User: The target is a DUF2383 domain-containing protein from Alphaproteobacteria.

Target sequence: MNPSAQDILRGCVENLEELVAPEISSPHAKSAMMCARMLINHVILRLDQEGAALVEDCREKRRLLATLAEAGEFPPALAAEVRTLAADAEPGHIAMADLTARNDAWKRLFERALAEPLAPAVRTSLRAQLAAQIGREAAYCVPALDGPMF

Starting minibinder: GDVEKAKEILSKQAEIAEENPELSSEKAVAKAKELLKLYADFLEENLDEFSKKQIISILKQAKLQAMAITSDELSKIIEKEFDEYIKEFEK

The predicted pose of the binder on its target:
Amino acid sequence: MNPSAQDILRGCVENLEELVAPEISSPHAKSAMMCARMLINHVILRLDQEGAALVEDCREKRRLLATLAEAGEFPPALAAEVRTLAADAEPGHIAMADLTARNDAWKRLFERALAEPLAPAVRTSLRAQLAAQIGREAAYCVPALDGPMF
Amino acid sequence: GDVEKAKEILSKQAEIAEENPELSSEKAVAKAKELLKLYADFLEENLDEFSKKQIISILKQAKLQAMAITSDELSKIIEKEFDEYIKEFEK
Repeated sequence: MNPSAQDILRGCVENLEELVAPEISSPHAKSAMMCARMLINHVILRLDQEGAALVEDCREKRRLLATLAEAGEFPPALAAEVRTLAADAEPGHIAMADLTARNDAWKRLFERALAEPLAPAVRTSLRAQLAAQIGREAAYCVPALDGPMF
Repeated sequence: GDVEKAKEILSKQAEIAEENPELSSEKAVAKAKELLKLYADFLEENLDEFSKKQIISILKQAKLQAMAITSDELSKIIEKEFDEYIKEFEK
């Protein structure tokens, strides 16, 4: 059985910390190595958690934005784009790139909705969904900052 | 000089994170500010150690790190603002 992508990345971090870092004296090289370590640890967190977070974000934004578009709460151009994206079949996907692209499309429409001068109740609903997005992302948008950075 | 300009860029980016608290968790914003200050302090502690190219590299490192620990919407703002300031710094 092949090691997981996360196990491979954990091995890379271990090698950087145990074998490479002690051999580096240049401040610039130290900075670059510690940056790589932190970013690899971030990717490990994303591999574990980002897919589920993006699926849920797409589902929640689709539900909210399509409901608001059908209720006549958006300008016609925005409502039409929401309806078009909501009508696309959910991809039968396991590819992260496809999930990310679909989530980006929902986030772009959501950002436009947040910028519209909408009824106060509608804005409250949109801000509640923004808070929900941030809550989901908090699982992997966190620093792994134990120990020295430099 | 170049280090002073780079520290100014890092300070402006820390302000962007603080000014947009609704776009990321309070903990992530606080850590982004701490991260950017650590890069600024690192540049000052090694003031004469870096070429302009190396300072640009460190700014790009700080950009990627700040983006990684903030929510998607704030990270888009951070990326855009860093890219604009780094381009001006290169002049």

Expert: All structures and binding changes described here are computational predictions, not experimental observations.

User: What does N46V do to the binder?

Expert: N46 sits in a loop against target P27. The mutant comes out far behind the starting design in the prediction, with no reliable binding pose. The loop may need a backbone shape that asparagine adopts more easily than branched valine. The starting design remains the template, the best so far and the basis for further mutations.

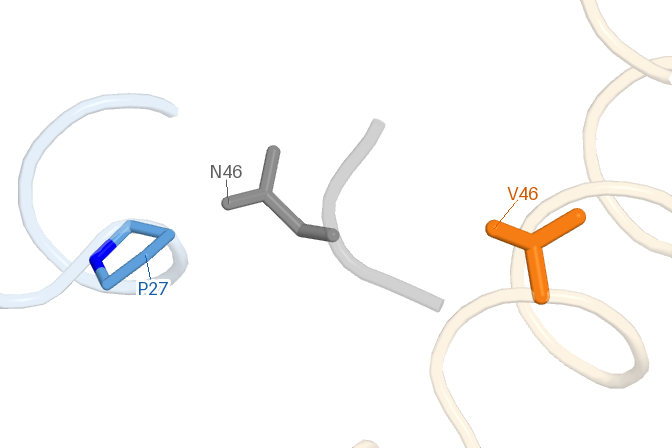
N46V overlaid on the template's pose near target P27, with the old side chain gray, the new one orange and target residues blue. These views use one predicted model apiece and draw its polar contacts as dashes; the discussion ignores those that don't recur across predictions.

User: What about E22S, N46S and Q61S together?

Expert: E22 in helix 1 grazes target R127, L130 and I134, while N46 meets P27. Q61 in helix 3 hydrogen-bonds to target S31 and lies against C35. This mutant underperforms badly in silico and cannot be placed with confidence. Shortening Q61 or disturbing the loop could be responsible, but the effects cannot be separated.

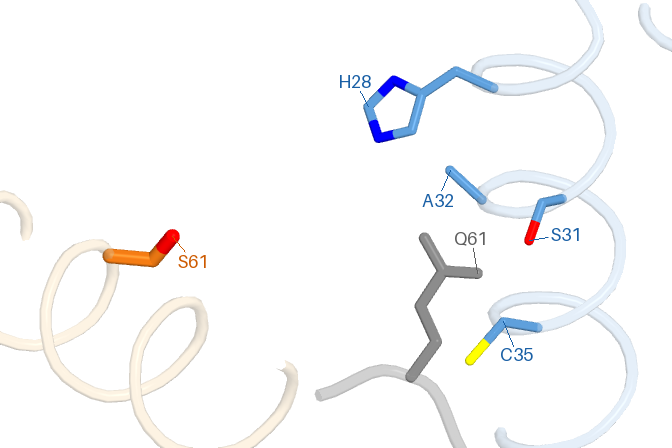
Q61S overlaid on the template's pose, with target H28, S31, A32 and C35.

User: And Q54E, I69L and E73Q?

Expert: In helix 3, Q54 touches target H28, and I69 touches target V142 and P143. E73 in helix 4 lies near the target's similarly charged E111. The combination is computed to be favorable and becomes the template.

Q73 now rests against target E111 and hydrogen-bonds to it and Q133. E54 keeps target H28, and L69 keeps only V142. Binder K31 loses target P143, and binder A68 loses its backbone hydrogen bond to target H42. Trading charge repulsion for hydrogen bonds is a plausible benefit, though no single mutation can take the credit.

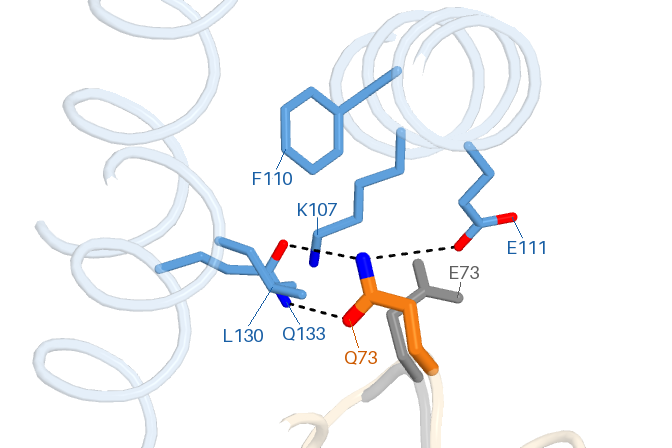
E73Q among target K107, F110, E111, L130 and Q133.

User: How does L69F fare?

Expert: L69 contacts target V142. The mutant comes out about level in the prediction, so leucine stays. The ring reaches target M38, H42, V142 and P143, and the lost contacts of binder K31 and A68 return. However, binder D72 loses its salt bridge to target K107 and sits near the target's negative E111. The gains and losses may cancel.

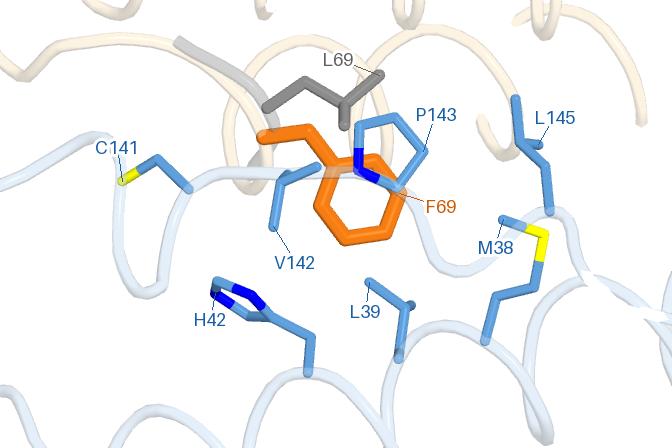
L69F with target M38, H42, V142, P143 and their neighbors.

User: What happens with E54L?

Expert: E54 lies against target H28. Leucine is computed to be strongly unfavorable, leaving no dependable pose. Since glutamate and glutamine both fit here, the histidine's surroundings probably suit a polar side chain.

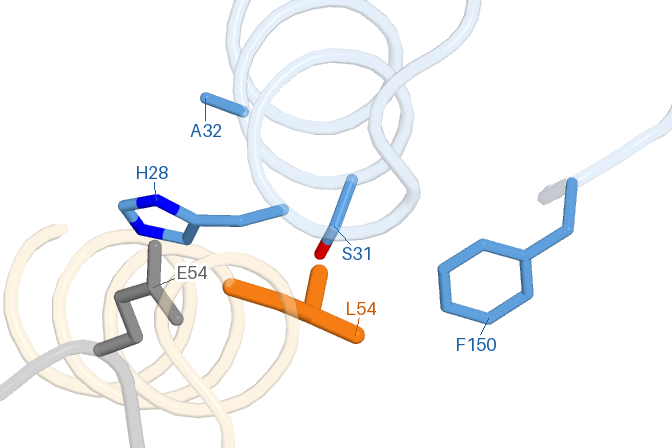
E54L superimposed on the template's pose, with target H28, S31, A32 and F150.

User: And P21I?

Expert: P21, in helix 1, has no stable contact with the target. The mutant outperforms the template in silico and replaces it. I21 makes no stable contact either, but binder L35 now meets target M149. Removing proline may steady the helix and adjust the fold, an indirect effect that the contacts cannot establish.

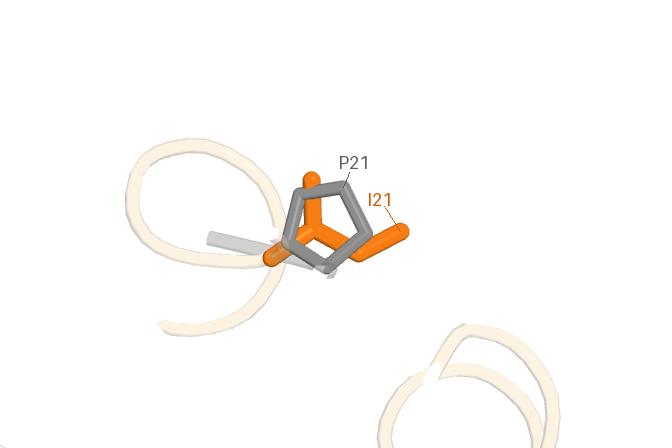
P21I, with no target residue near enough to be drawn.

User: What does K27N do?

Expert: K27 in helix 2 leans on target V142. The mutation is computed to be roughly neutral and is not kept. N27 has no lasting target contact. Binder Y39 gains target M149, binder N46 loses target P27, and binder L69 exchanges target M38 and L145, its partners in this template, for P143. The lysine's contact appears dispensable.

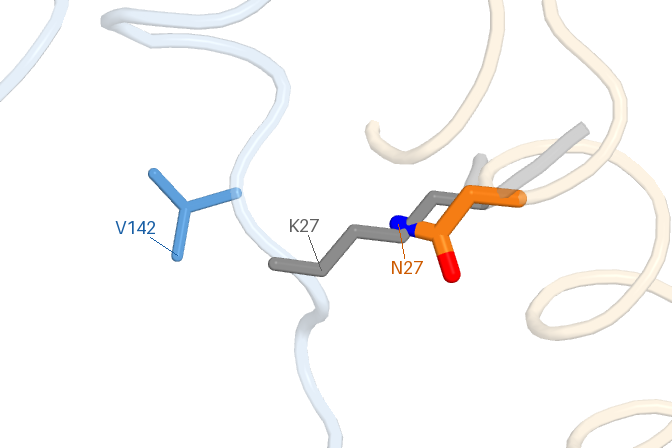
K27N beside target V142.

User: How about E54P?

Expert: E54 contacts target H28 from within helix 3. Proline falls far behind in the prediction, with no trustworthy placement. It removes the polar group and the backbone hydrogen used in helical bonding, so it may distort the stretch facing H28.

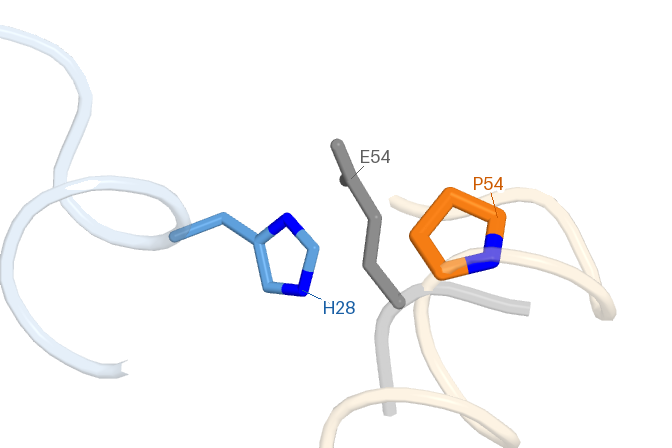
E54P overlaid on the template's pose near target H28.

User: What about A68F?

Expert: A68 in helix 3 sits against target H42. The mutant underperforms in silico. F68 touches target L39 as well as H42, while binder Q65 loses its contact with L39. The ring probably crowds a spot better suited to a small side chain.

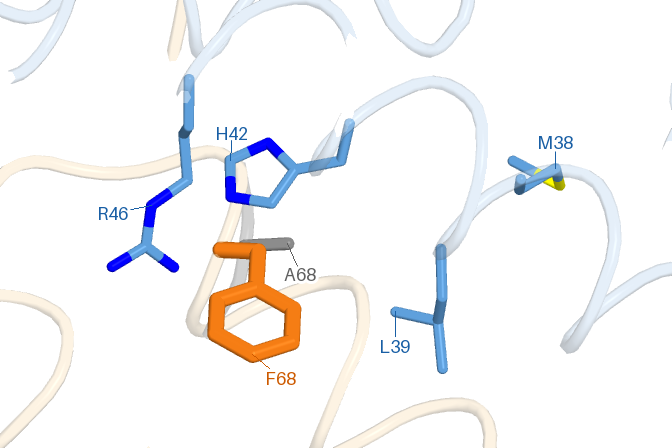
A68F with target M38, L39, H42 and R46.

User: And I58L?

Expert: I58, also in helix 3, rests on target H28. The change is computed to be highly unfavorable, and the binding pose becomes uncertain. Leucine has the same size and similar hydrophobicity but branches differently, which suggests that exact shape matters, either against H28 or within the binder.

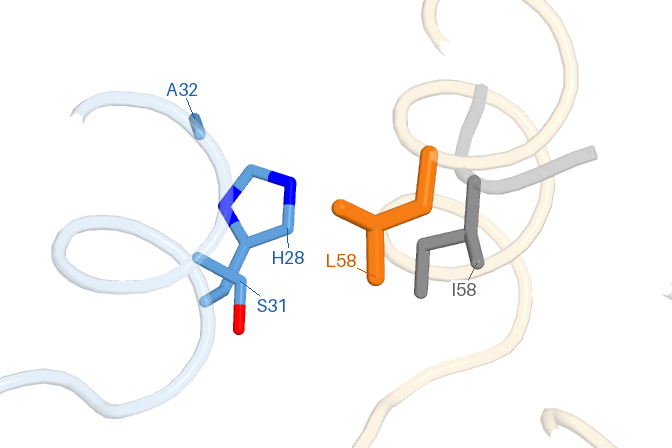
I58L with target H28, S31 and A32.

User: What comes of S24K, S71D and Q73L?

Expert: The loop residues S24 and S71 both brush target I134, and S71 also brushes E137. Q73 hydrogen-bonds to target E111 and Q133. The prediction puts this mutant far behind, without a reliable pose. Leucine cannot make those side-chain bonds, and aspartate adds negative charge near E137. Either could hurt, as could S24K.

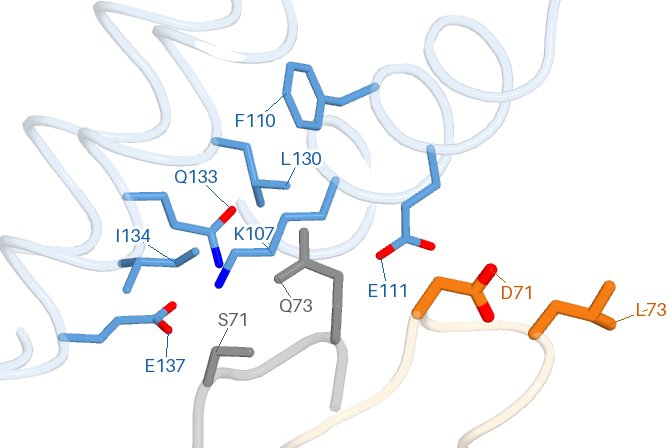
Q73L and S71D overlaid on the template's pose, with target residues including E111, Q133, I134 and E137.

User: How does L69K do?

Expert: L69 lies against target M38 and L145. Lysine underperforms severely in silico, and no convincing complex emerges. Isoleucine, leucine and phenylalanine are all accommodated here, so the likely cost is placing a charge in a hydrophobic patch.

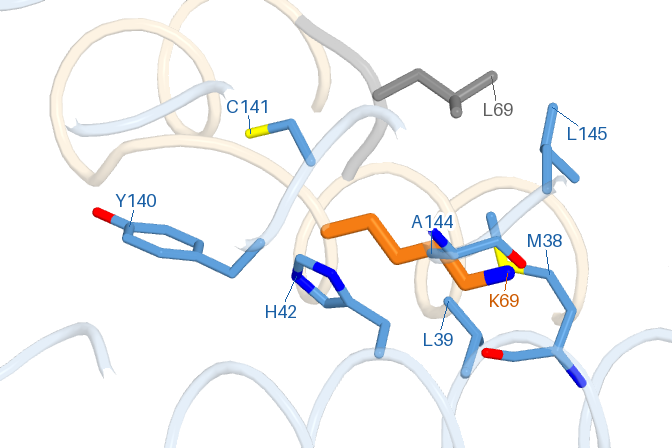
L69K superimposed on the template's pose, with target M38, C141, L145 and nearby residues.

User: And E54Q?

Expert: This returns E54, next to target H28, to its starting identity. The mutant roughly ties in the prediction, and E54 stays. Q54 still touches H28, although binder S57 loses its hydrogen bond to that histidine. Negative charge seems unnecessary here, so the earlier triple mutant probably owes more to I69L, E73Q or both.

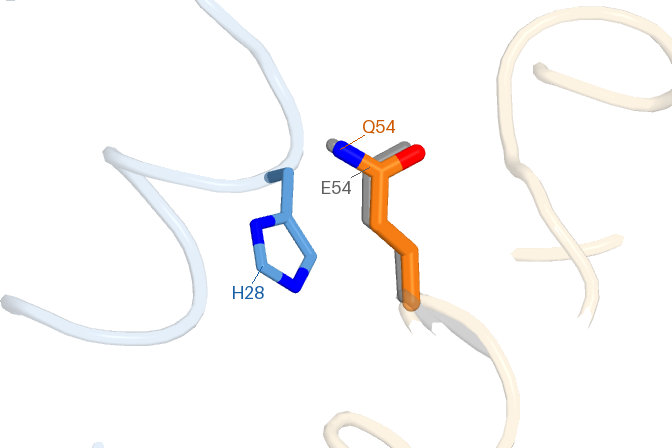
E54Q beside target H28.

User: What about K27R?

Expert: K27 touches target V142. Arginine performs about the same in silico and is not adopted. It only skims V142, and binder L69 loses target M38. As with asparagine, position 27 seems to contribute little.

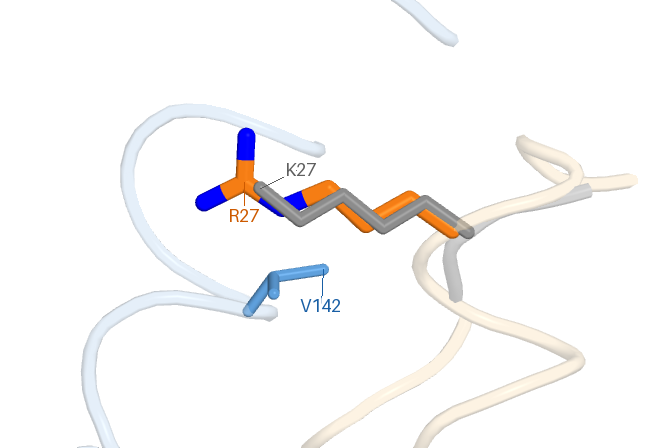
K27R beside target V142.

User: What does L64P do?

Expert: L64 meets target L39 from helix 3. Proline is computed to be very unfavorable, with no credible pose. It probably both removes hydrophobic contact and disrupts the helix that carries much of the interface.

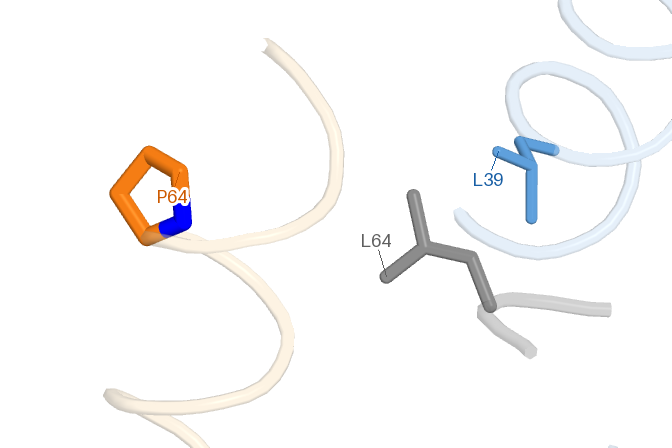
L64P overlaid on the template's pose near target L39.

User: And K27V, N46S and Q65H together?

Expert: K27 contacts target V142, N46 contacts target P27, and Q65 in helix 3 spans target C35, M38 and L39. This mutant comes out far behind in the prediction, its placement unresolved. N46S is a suspect, since every mutant replacing that asparagine fares poorly, but the other mutations may contribute.

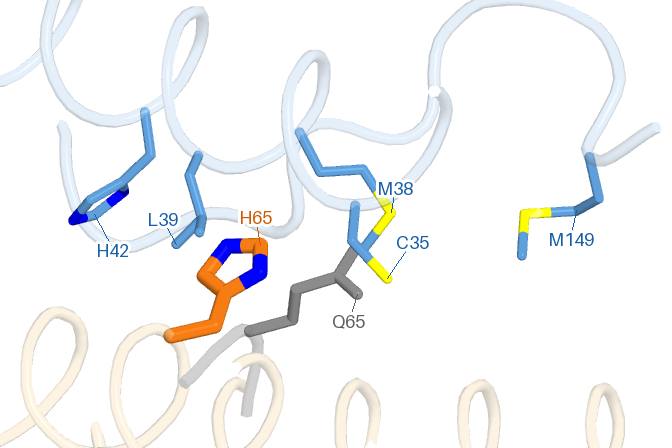
Q65H with target C35, M38, L39, H42 and M149.

User: How about Q65V?

Expert: Q65 covers target C35, M38 and L39. Valine is computed to make little difference, so the template stands. V65 reaches those residues only lightly, while binder Y39 gains target M149 and binder L69 loses target M38. Glutamine's length and amide appear nonessential.

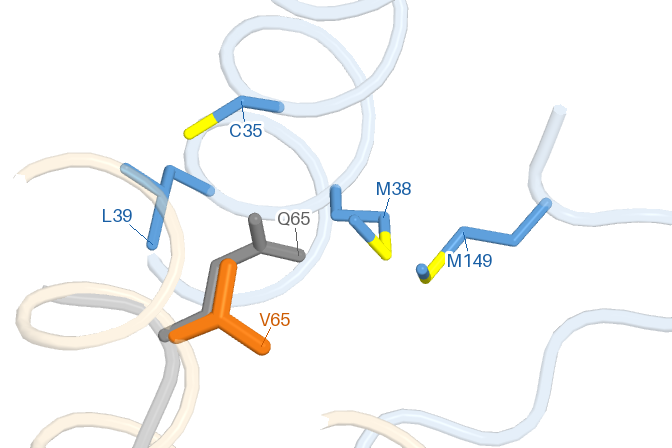
Q65V with target C35, M38, L39 and M149.

User: What happens with F42Y, E49Q and L69N?

Expert: F42 in helix 2 nestles against target P27, S31 and F150. Loop residue E49 grazes target P27, and L69 meets target M38 and L145. The combination underperforms heavily in silico and yields no dependable pose. Polar groups at 42 and 69 may spoil hydrophobic packing, though none of these mutations is tested alone.

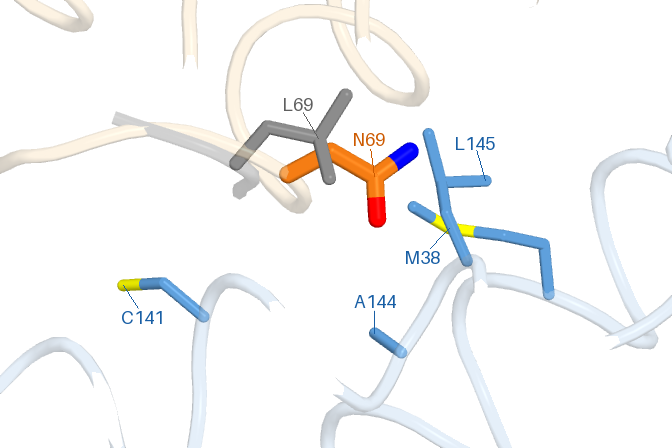
L69N overlaid on the template's pose, with target M38, C141, A144 and L145.

User: Which design is best overall?

Expert: The template carrying P21I, Q54E, I69L and E73Q comes out far ahead of the starting design in the prediction, with a confidently modelled interface.

Final sequence: GDVEKAKEILSKQAEIAEENIELSSEKAVAKAKELLKLYADFLEENLDEFSKKEIISILKQAKLQAMALTSDQLSKIIEKEFDEYIKEFEK

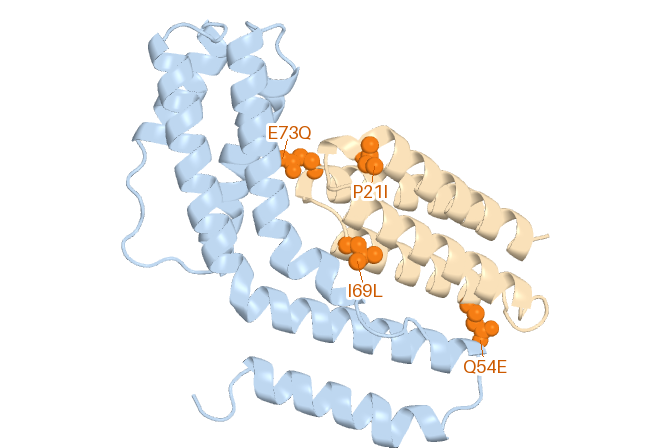
The final complex, with the target pale blue, the binder pale orange and side chains that differ from the start as orange spheres.

User: What does this target want from a binder?

Expert: The predictions favor an intact helix 3 running along target H28 to H42. On the binder, that means polar glutamate or glutamine at 54, isoleucine at 58, leucine at 64, small alanine at 68 and a hydrophobic residue at 69. Binder S57 and Q61 supply hydrogen bonds to target H28 and S31, though their individual importance is untested.

On one flank, the best model sets binder L35, L38, Y39 and F42 against the target's M149 and F150 patch, with binder N46 and F50 on target P27. On the other, binder D72 pairs with target K107, and neutral Q73 hydrogen-bonds to target E111 and Q133. Away from the interface, isoleucine is favored over proline at binder position 21, while positions 27 and 65 tolerate some variation.

The predictions argue against proline in helix 3, leucine at 54 or 58, a bulky ring at 68, lysine at 69 and replacing N46.